# An antibody Fv against an EthD family reductase

The starting design is an antibody Fv that sits across helices, loops and strands of its target, an EthD family reductase from an Alphaproteobacteria bacterium.

Target: MTHAFVVQLHIPAEHEAEFNRVYDTEHFPMLSKVPGVRSAARYRLEHSTVPGMQRYLTIYELDSPDVMKSAAWEKAGAYGDWATNIRPLLTSRHHSVFERIA

Starting design: VH: QVQLQQSGPRLVRPSQTLSLTCAISGDSSSSFSYSVSWIRQSPSRGLEWLGRTYSSSSGGDDYAVSVKSRITVNPDTSRNQFTLQLNSVTPEDTALYYCARSSFFGDDINYYFDYWGQGTLVTVSS VL: QSALTQPASVSGSPGQSITISCTGTSSDVDKIALPSWYQQHPDKAPKVLLYEIRKRPSGVSSRFSGSKSGNTASLTISGLQAEDQADYHCSSFNVDLGFVFGGGTKLTVL

Numbering runs sequentially along each chain, not by an antibody scheme. Binder residues are marked heavy-chain or light-chain, and unmarked residues belong to the target.

Heavy-chain CDR-H2 lies along Asp66 to Glu74, while CDR-H3 reaches Trp73, Arg87 and the strand residues around His95. The light chain covers Ala78 and Ala83 and forms salt bridges with Arg87 and Arg93. All structures and binding effects here come from computation, not measurement. Each trial alters the parent sequence, meaning the best design so far.

## CDR-H2 and the stretch around Lys69

Trial 1 makes the replacement heavy-chain S56D, at a serine resting against Lys69. It is predicted to be neutral. The aspartate forms a salt bridge with Lys69 but also sits near Asp66, so attraction and repulsion may cancel.

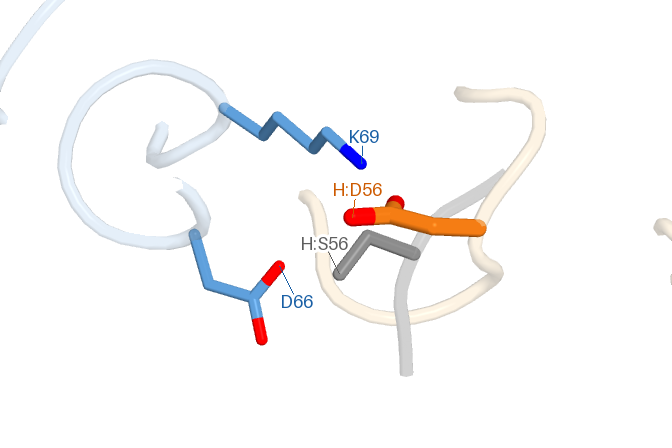
Heavy-chain S56D beside Asp66 and Lys69, with the old side chain gray, the new one orange and target residues blue. These views use one predicted model apiece and draw its polar contacts as dashes; some don't hold up in repeat predictions, and the text doesn't count them.

Trial 2 pairs heavy-chain S56N, again beside Lys69, with heavy-chain D107E, whose aspartate touches Phe5 and hydrogen-bonds to His27 and His95. Predicted binding is about the same. The asparagine still meets Lys69. The longer glutamate reaches Val7 and Leu31 but gives up the His95 bond, possibly an even trade.

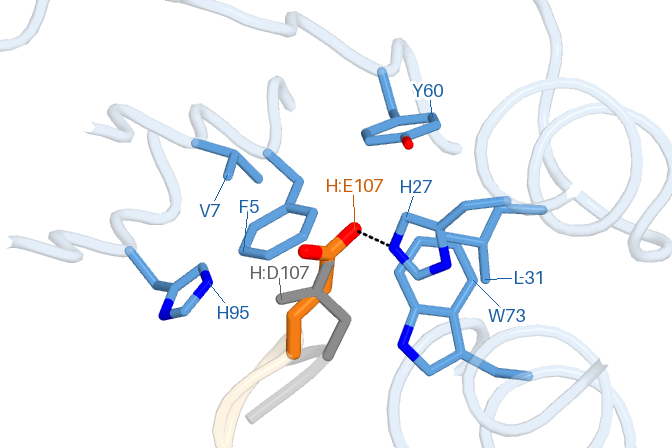
Heavy-chain D107E among target residues including Phe5, Val7, His27, Leu31 and His95.

Trial 3 combines heavy-chain G59S and light-chain F99Y. The glycine shares a backbone hydrogen bond with Ala71, and the phenylalanine grazes Glu74. The pair is predicted to be neutral. The serine loses that bond and only brushes Lys69, while the tyrosine stays peripheral, suggesting that the bond is dispensable here.

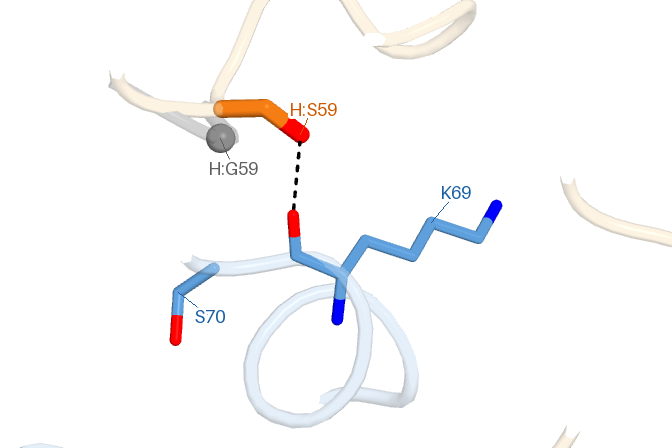
Heavy-chain G59S near Lys69 and Ser70.

Trial 4 tests heavy-chain Y54F with light-chain I53V. The tyrosine lies over Lys69, Ser70 and Ala71 and hydrogen-bonds to Glu74; the isoleucine skims Thr84 and Pro88. Predicted binding is essentially unchanged. Phenylalanine keeps the packing without the hydrogen bond, and valine makes no lasting contact. The ring may matter more than its hydroxyl.

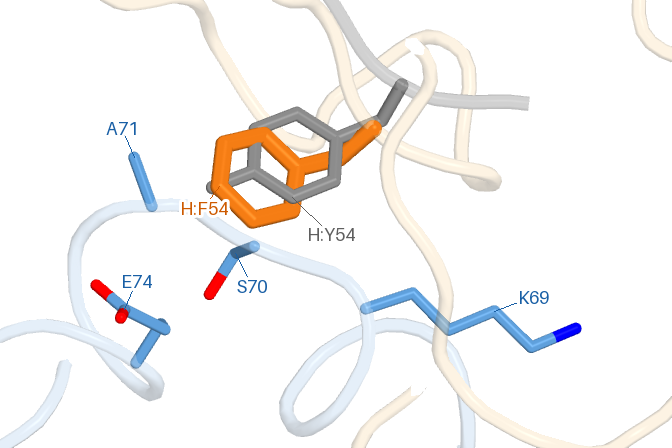
Heavy-chain Y54F against Lys69, Ser70, Ala71 and Glu74.

## The surface from Glu74 to Pro88

Trial 5 introduces heavy-chain Y111R. The tyrosine leans on Glu74 and Ala78 and hydrogen-bonds to their backbones. The replacement is predicted to be neutral. Arginine forms a salt bridge with Glu74, which perhaps offsets the loss of the tyrosine's contacts and of light-chain packing on Lys75 and Ala78.

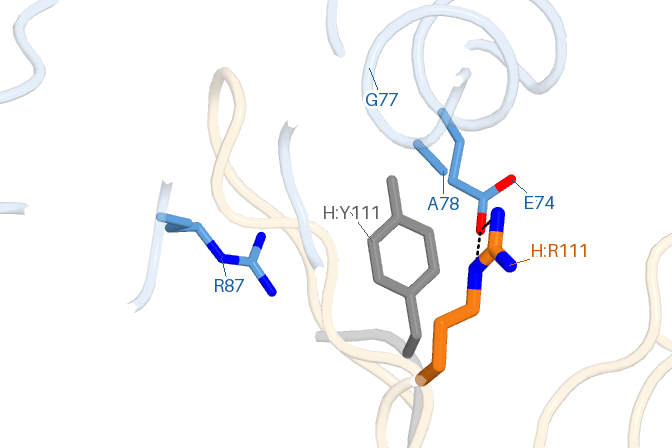
Heavy-chain Y111R with Glu74, Gly77, Ala78 and Arg87.

Trial 6 makes light-chain I53L, at the isoleucine that skims Thr84 and Pro88. Predicted binding holds level, and the starting design remains the parent sequence. Leucine finds no stable contact, as might be expected at the rim of an interface.

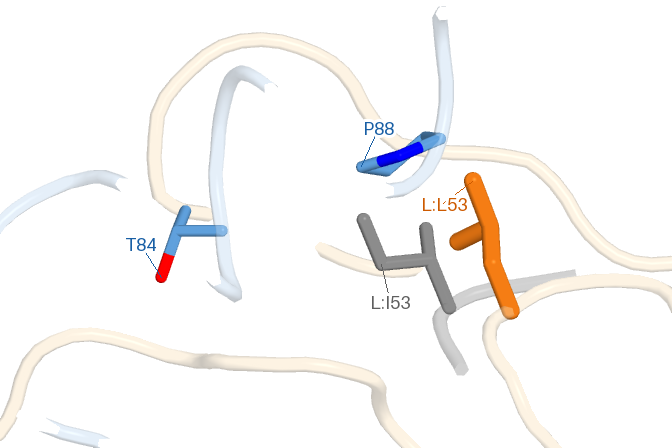
Light-chain I53L near Thr84 and Pro88.

Trial 7 makes heavy-chain I109G. The isoleucine presses against Glu74, and its backbone hydrogen-bonds to Arg87. Predicted binding is much stronger, and this variant becomes the parent sequence.

Glycine keeps the Arg87 bond, which needs no side chain. Elsewhere, heavy-chain Phe104 gains contact with Trp73, heavy-chain Phe32 meets Val97, and heavy-chain Ser33 bonds to the Met68 backbone, although some other contacts lapse. Glycine removes bulk and allows backbone angles that isoleucine disfavors, so it plausibly lets the loop and its neighbors settle more closely.

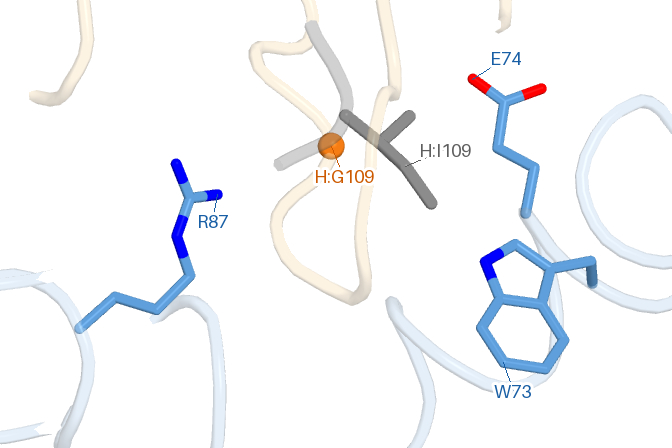
Heavy-chain I109G beside Trp73, Glu74 and Arg87.

## The heavy-chain aromatic residues

Trial 8 joins heavy-chain G59I, at the glycine bonded to Ala71, with heavy-chain F104Y, whose ring touches Lys69, Trp73 and Glu74. The pair is computed to be strongly unfavorable. Isoleucine meets Lys69 but loses the backbone bond, and tyrosine only grazes Met68 and Glu74. Heavy-chain Tyr54 also leaves Ser70 and Ala71. Added bulk may disturb the fit, though either replacement could be responsible.

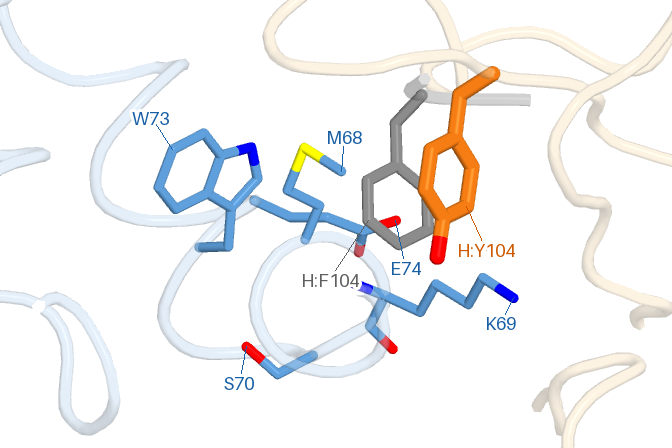
Heavy-chain F104Y with Met68, Lys69, Ser70, Trp73 and Glu74.

Trial 9 combines heavy-chain Y54F and Y111R. The first tyrosine covers Lys69 to Ala71 and bonds to Glu74; the second rests on Ala78. Predicted binding is weaker. Phenylalanine retains only Ser70 and Ala71, and arginine scarcely reaches Glu74 or Ala78, forming no salt bridge this time. Both replacements appear in neutral variants of the starting design, so the cost may arise from combining them or from the altered CDR-H3.

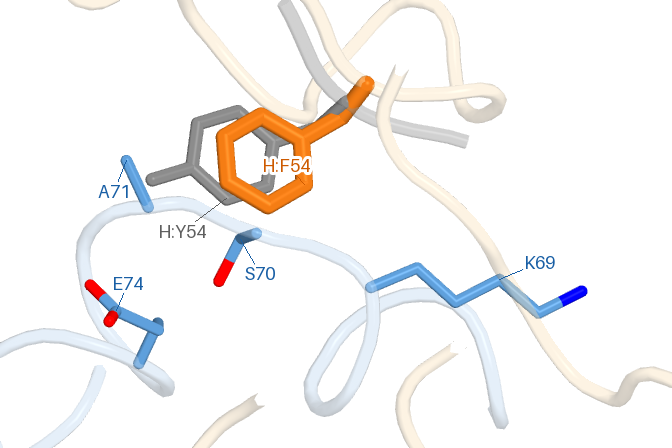
Heavy-chain Y54F beside Lys69, Ser70, Ala71 and Glu74.

## The light chain at Ala78 and Ala83, and the heavy-chain loops

Trial 10 pairs heavy-chain S102P, at a serine with no lasting target contact, with light-chain V95I, at a valine touching Lys75 and Ala78. The pair is predicted to boost binding, and both replacements enter the parent sequence.

Isoleucine touches Ala78 and Tyr79, while proline still makes no stable contact. The binder shifts on the target: heavy-chain Ser33 engages Asp66, heavy-chain Tyr54 bonds to the Ala71 backbone, and heavy-chain Phe32 leaves Met68, Lys69 and Val97. Proline restricts the backbone and may help shape CDR-H3, but its effect is not isolated.

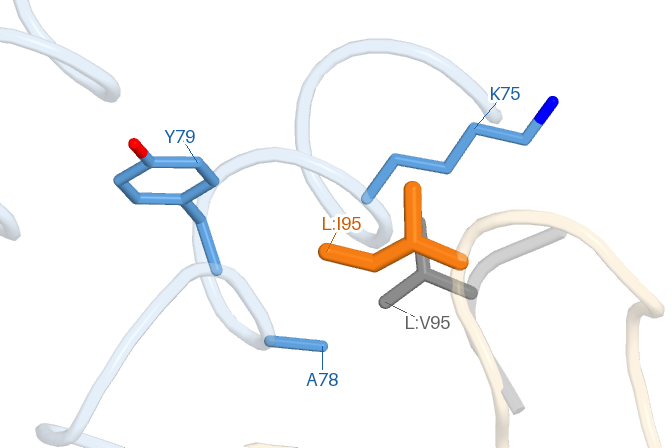
Light-chain V95I against Lys75, Ala78 and Tyr79.

Trial 11 makes light-chain A33I, where alanine touches Ala83 and Thr84. It is predicted to be neutral and is not kept. Isoleucine contacts only Ala83, so the extra hydrophobic surface apparently finds nothing more to cover.

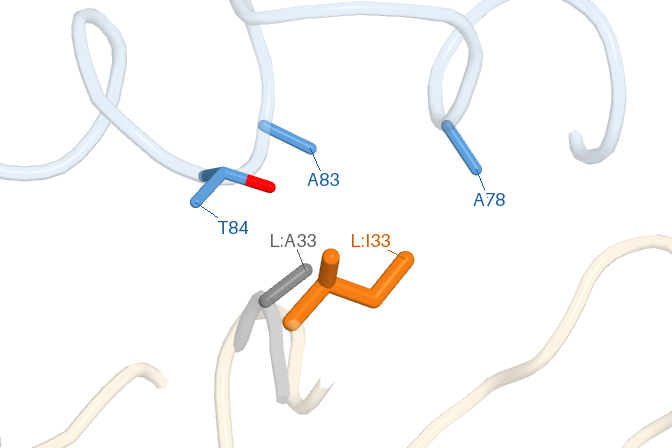
Light-chain A33I near Ala78, Ala83 and Thr84.

Trial 12 combines heavy-chain S56N and light-chain I95D. The serine now touches and hydrogen-bonds to Asp66, and the isoleucine lies on Ala78 and Tyr79. Predicted binding is much weaker. Asparagine keeps the hydrogen bond, and aspartate has the same neighbors as isoleucine, so the contacts alone explain little. Moving a charge out of water onto a largely nonpolar patch is a likely cost, though the asparagine may contribute in this pose.

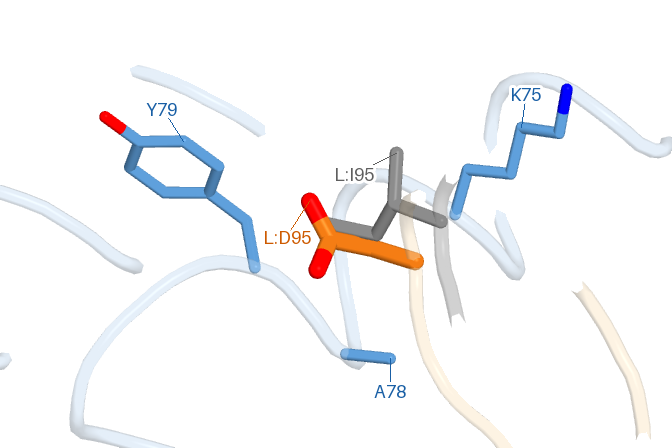
Light-chain I95D with Lys75, Ala78 and Tyr79.

Trial 13 tests heavy-chain S58H and Y111R together. The serine brushes Asp66 and Ser70; the tyrosine rests on Glu74 and Ala78 and bonds to the Glu74 backbone. The pair is predicted to be highly deleterious. The variant cannot be placed reliably on the target, so there are no new contacts to interpret, and neither replacement can be singled out.

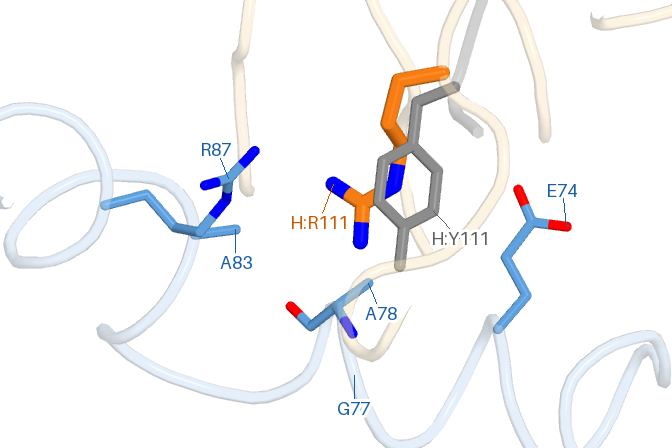
Heavy-chain Y111R with Glu74, Gly77, Ala78, Ala83 and Arg87.

## The charged patches at Arg87, Arg93 and Asp66

Trial 14 pairs heavy-chain D108E, whose aspartate forms a salt bridge with Arg87, with light-chain L34G, whose leucine touches Ala83 and Arg87. Together they are predicted to diminish binding. Glutamate preserves the bridge and adds a hydrogen bond to Trp82, whereas glycine hardly reaches Ala83. Lost leucine packing may outweigh the new bond, although the longer acid could also fit less well.

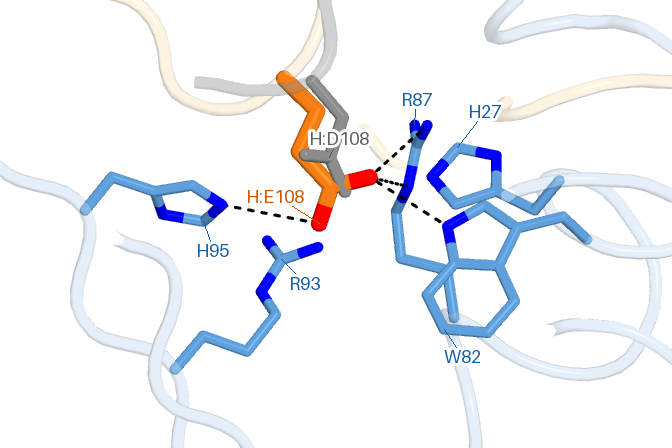
Heavy-chain D108E among His27, Trp82, Arg87, Arg93 and His95.

Trial 15 makes light-chain K55R and I95V. The lysine sits near the like-charged Arg93, and the isoleucine touches Ala78 and Tyr79. The pair is computed to be favorable, and the variant becomes the parent sequence. The restored valine returns to Lys75 and Ala78, and heavy-chain Asp108 gains contact with Phe5. Arginine still places a positive charge near Arg93, so the contacts do not clearly explain the gain.

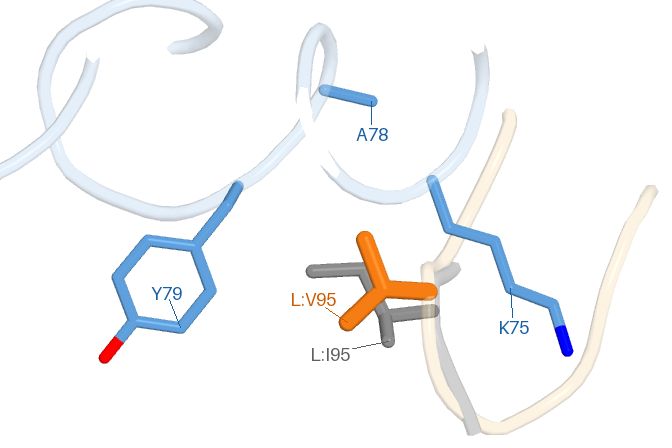
Light-chain I95V beside Lys75, Ala78 and Tyr79.

Trial 16 combines heavy-chain S33R and light-chain R55S. The serine touches Asp66 and makes a backbone hydrogen bond with it, while the arginine lies near Arg93. Predicted binding is far weaker, and the parent sequence stands. No dependable arrangement of the complex emerges. A bulky arginine might crowd the Asp66 contact despite its complementary charge, but that is conjecture, and the light-chain replacement may also matter.

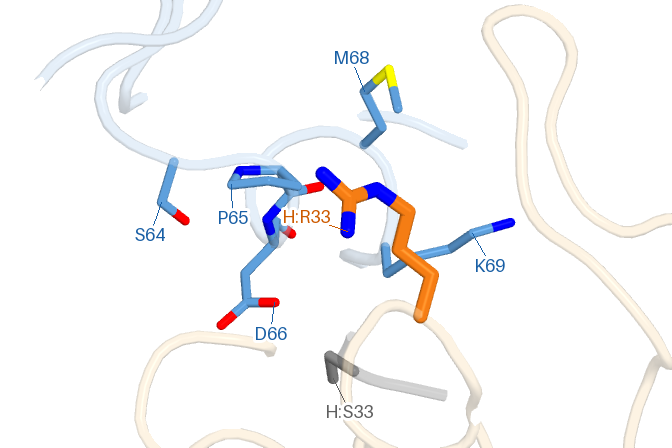
Heavy-chain S33R, laid onto the parent sequence's pose, near Ser64, Pro65, Asp66, Met68 and Lys69.

## The interface as a whole

The best design comes from trial 15 and differs from the start by heavy-chain S102P, heavy-chain I109G and light-chain K55R. Its predicted binding is much stronger than that of the starting design, and its interface is modelled with confidence.

Final design: VH: QVQLQQSGPRLVRPSQTLSLTCAISGDSSSSFSYSVSWIRQSPSRGLEWLGRTYSSSSGGDDYAVSVKSRITVNPDTSRNQFTLQLNSVTPEDTALYYCARPSFFGDDGNYYFDYWGQGTLVTVSS VL: QSALTQPASVSGSPGQSITISCTGTSSDVDKIALPSWYQQHPDKAPKVLLYEIRRRPSGVSSRFSGSKSGNTASLTISGLQAEDQADYHCSSFNVDLGFVFGGGTKLTVL

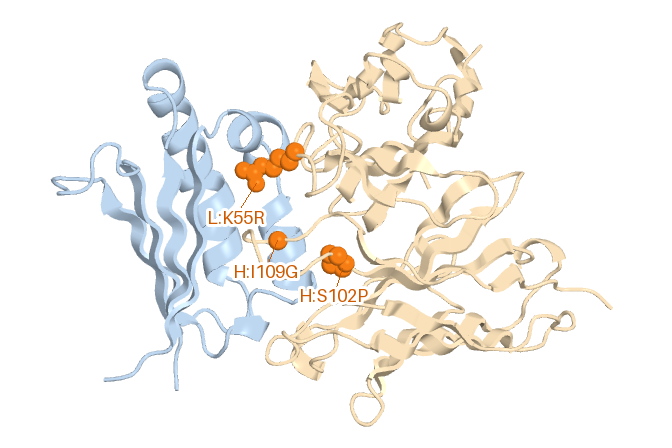
The final complex, with the target pale blue, the binder pale orange and side chains that differ from the start as orange spheres.

The predictions favor a binder that covers Met68 to Ala78 with aromatic rings, here heavy-chain Tyr54, Phe105 and Tyr111 together with light-chain Phe93. Complementary charges accompany that packing: heavy-chain Arg52 meets Glu74, heavy-chain Asp62 meets Lys75, heavy-chain Asp108 meets Arg87, and light-chain Glu52 meets Arg87 and Arg93. Small polar residues at heavy-chain positions 33 and 56 engage Asp66, while light-chain Val95 and Leu34 supply nonpolar surfaces for the target's Ala78 and Ala83. Several of these roles rest on the modelled structure alone, since the positions are never varied.

The clearest predicted preference is for glycine over isoleucine at heavy-chain position 109. Proline at heavy-chain 102 and arginine at light-chain 55 have support only from paired replacements. With the same caution, the predictions argue against adding bulk at heavy-chain 59 and 104 together, placing an acid at light-chain 95, stripping the side chain from light-chain 34, or putting arginine at heavy-chain 33. Arginine at heavy-chain 111 is tolerated alone in the starting design but features in unfavorable pairs later, so a neutral replacement needs checking again whenever its surroundings change.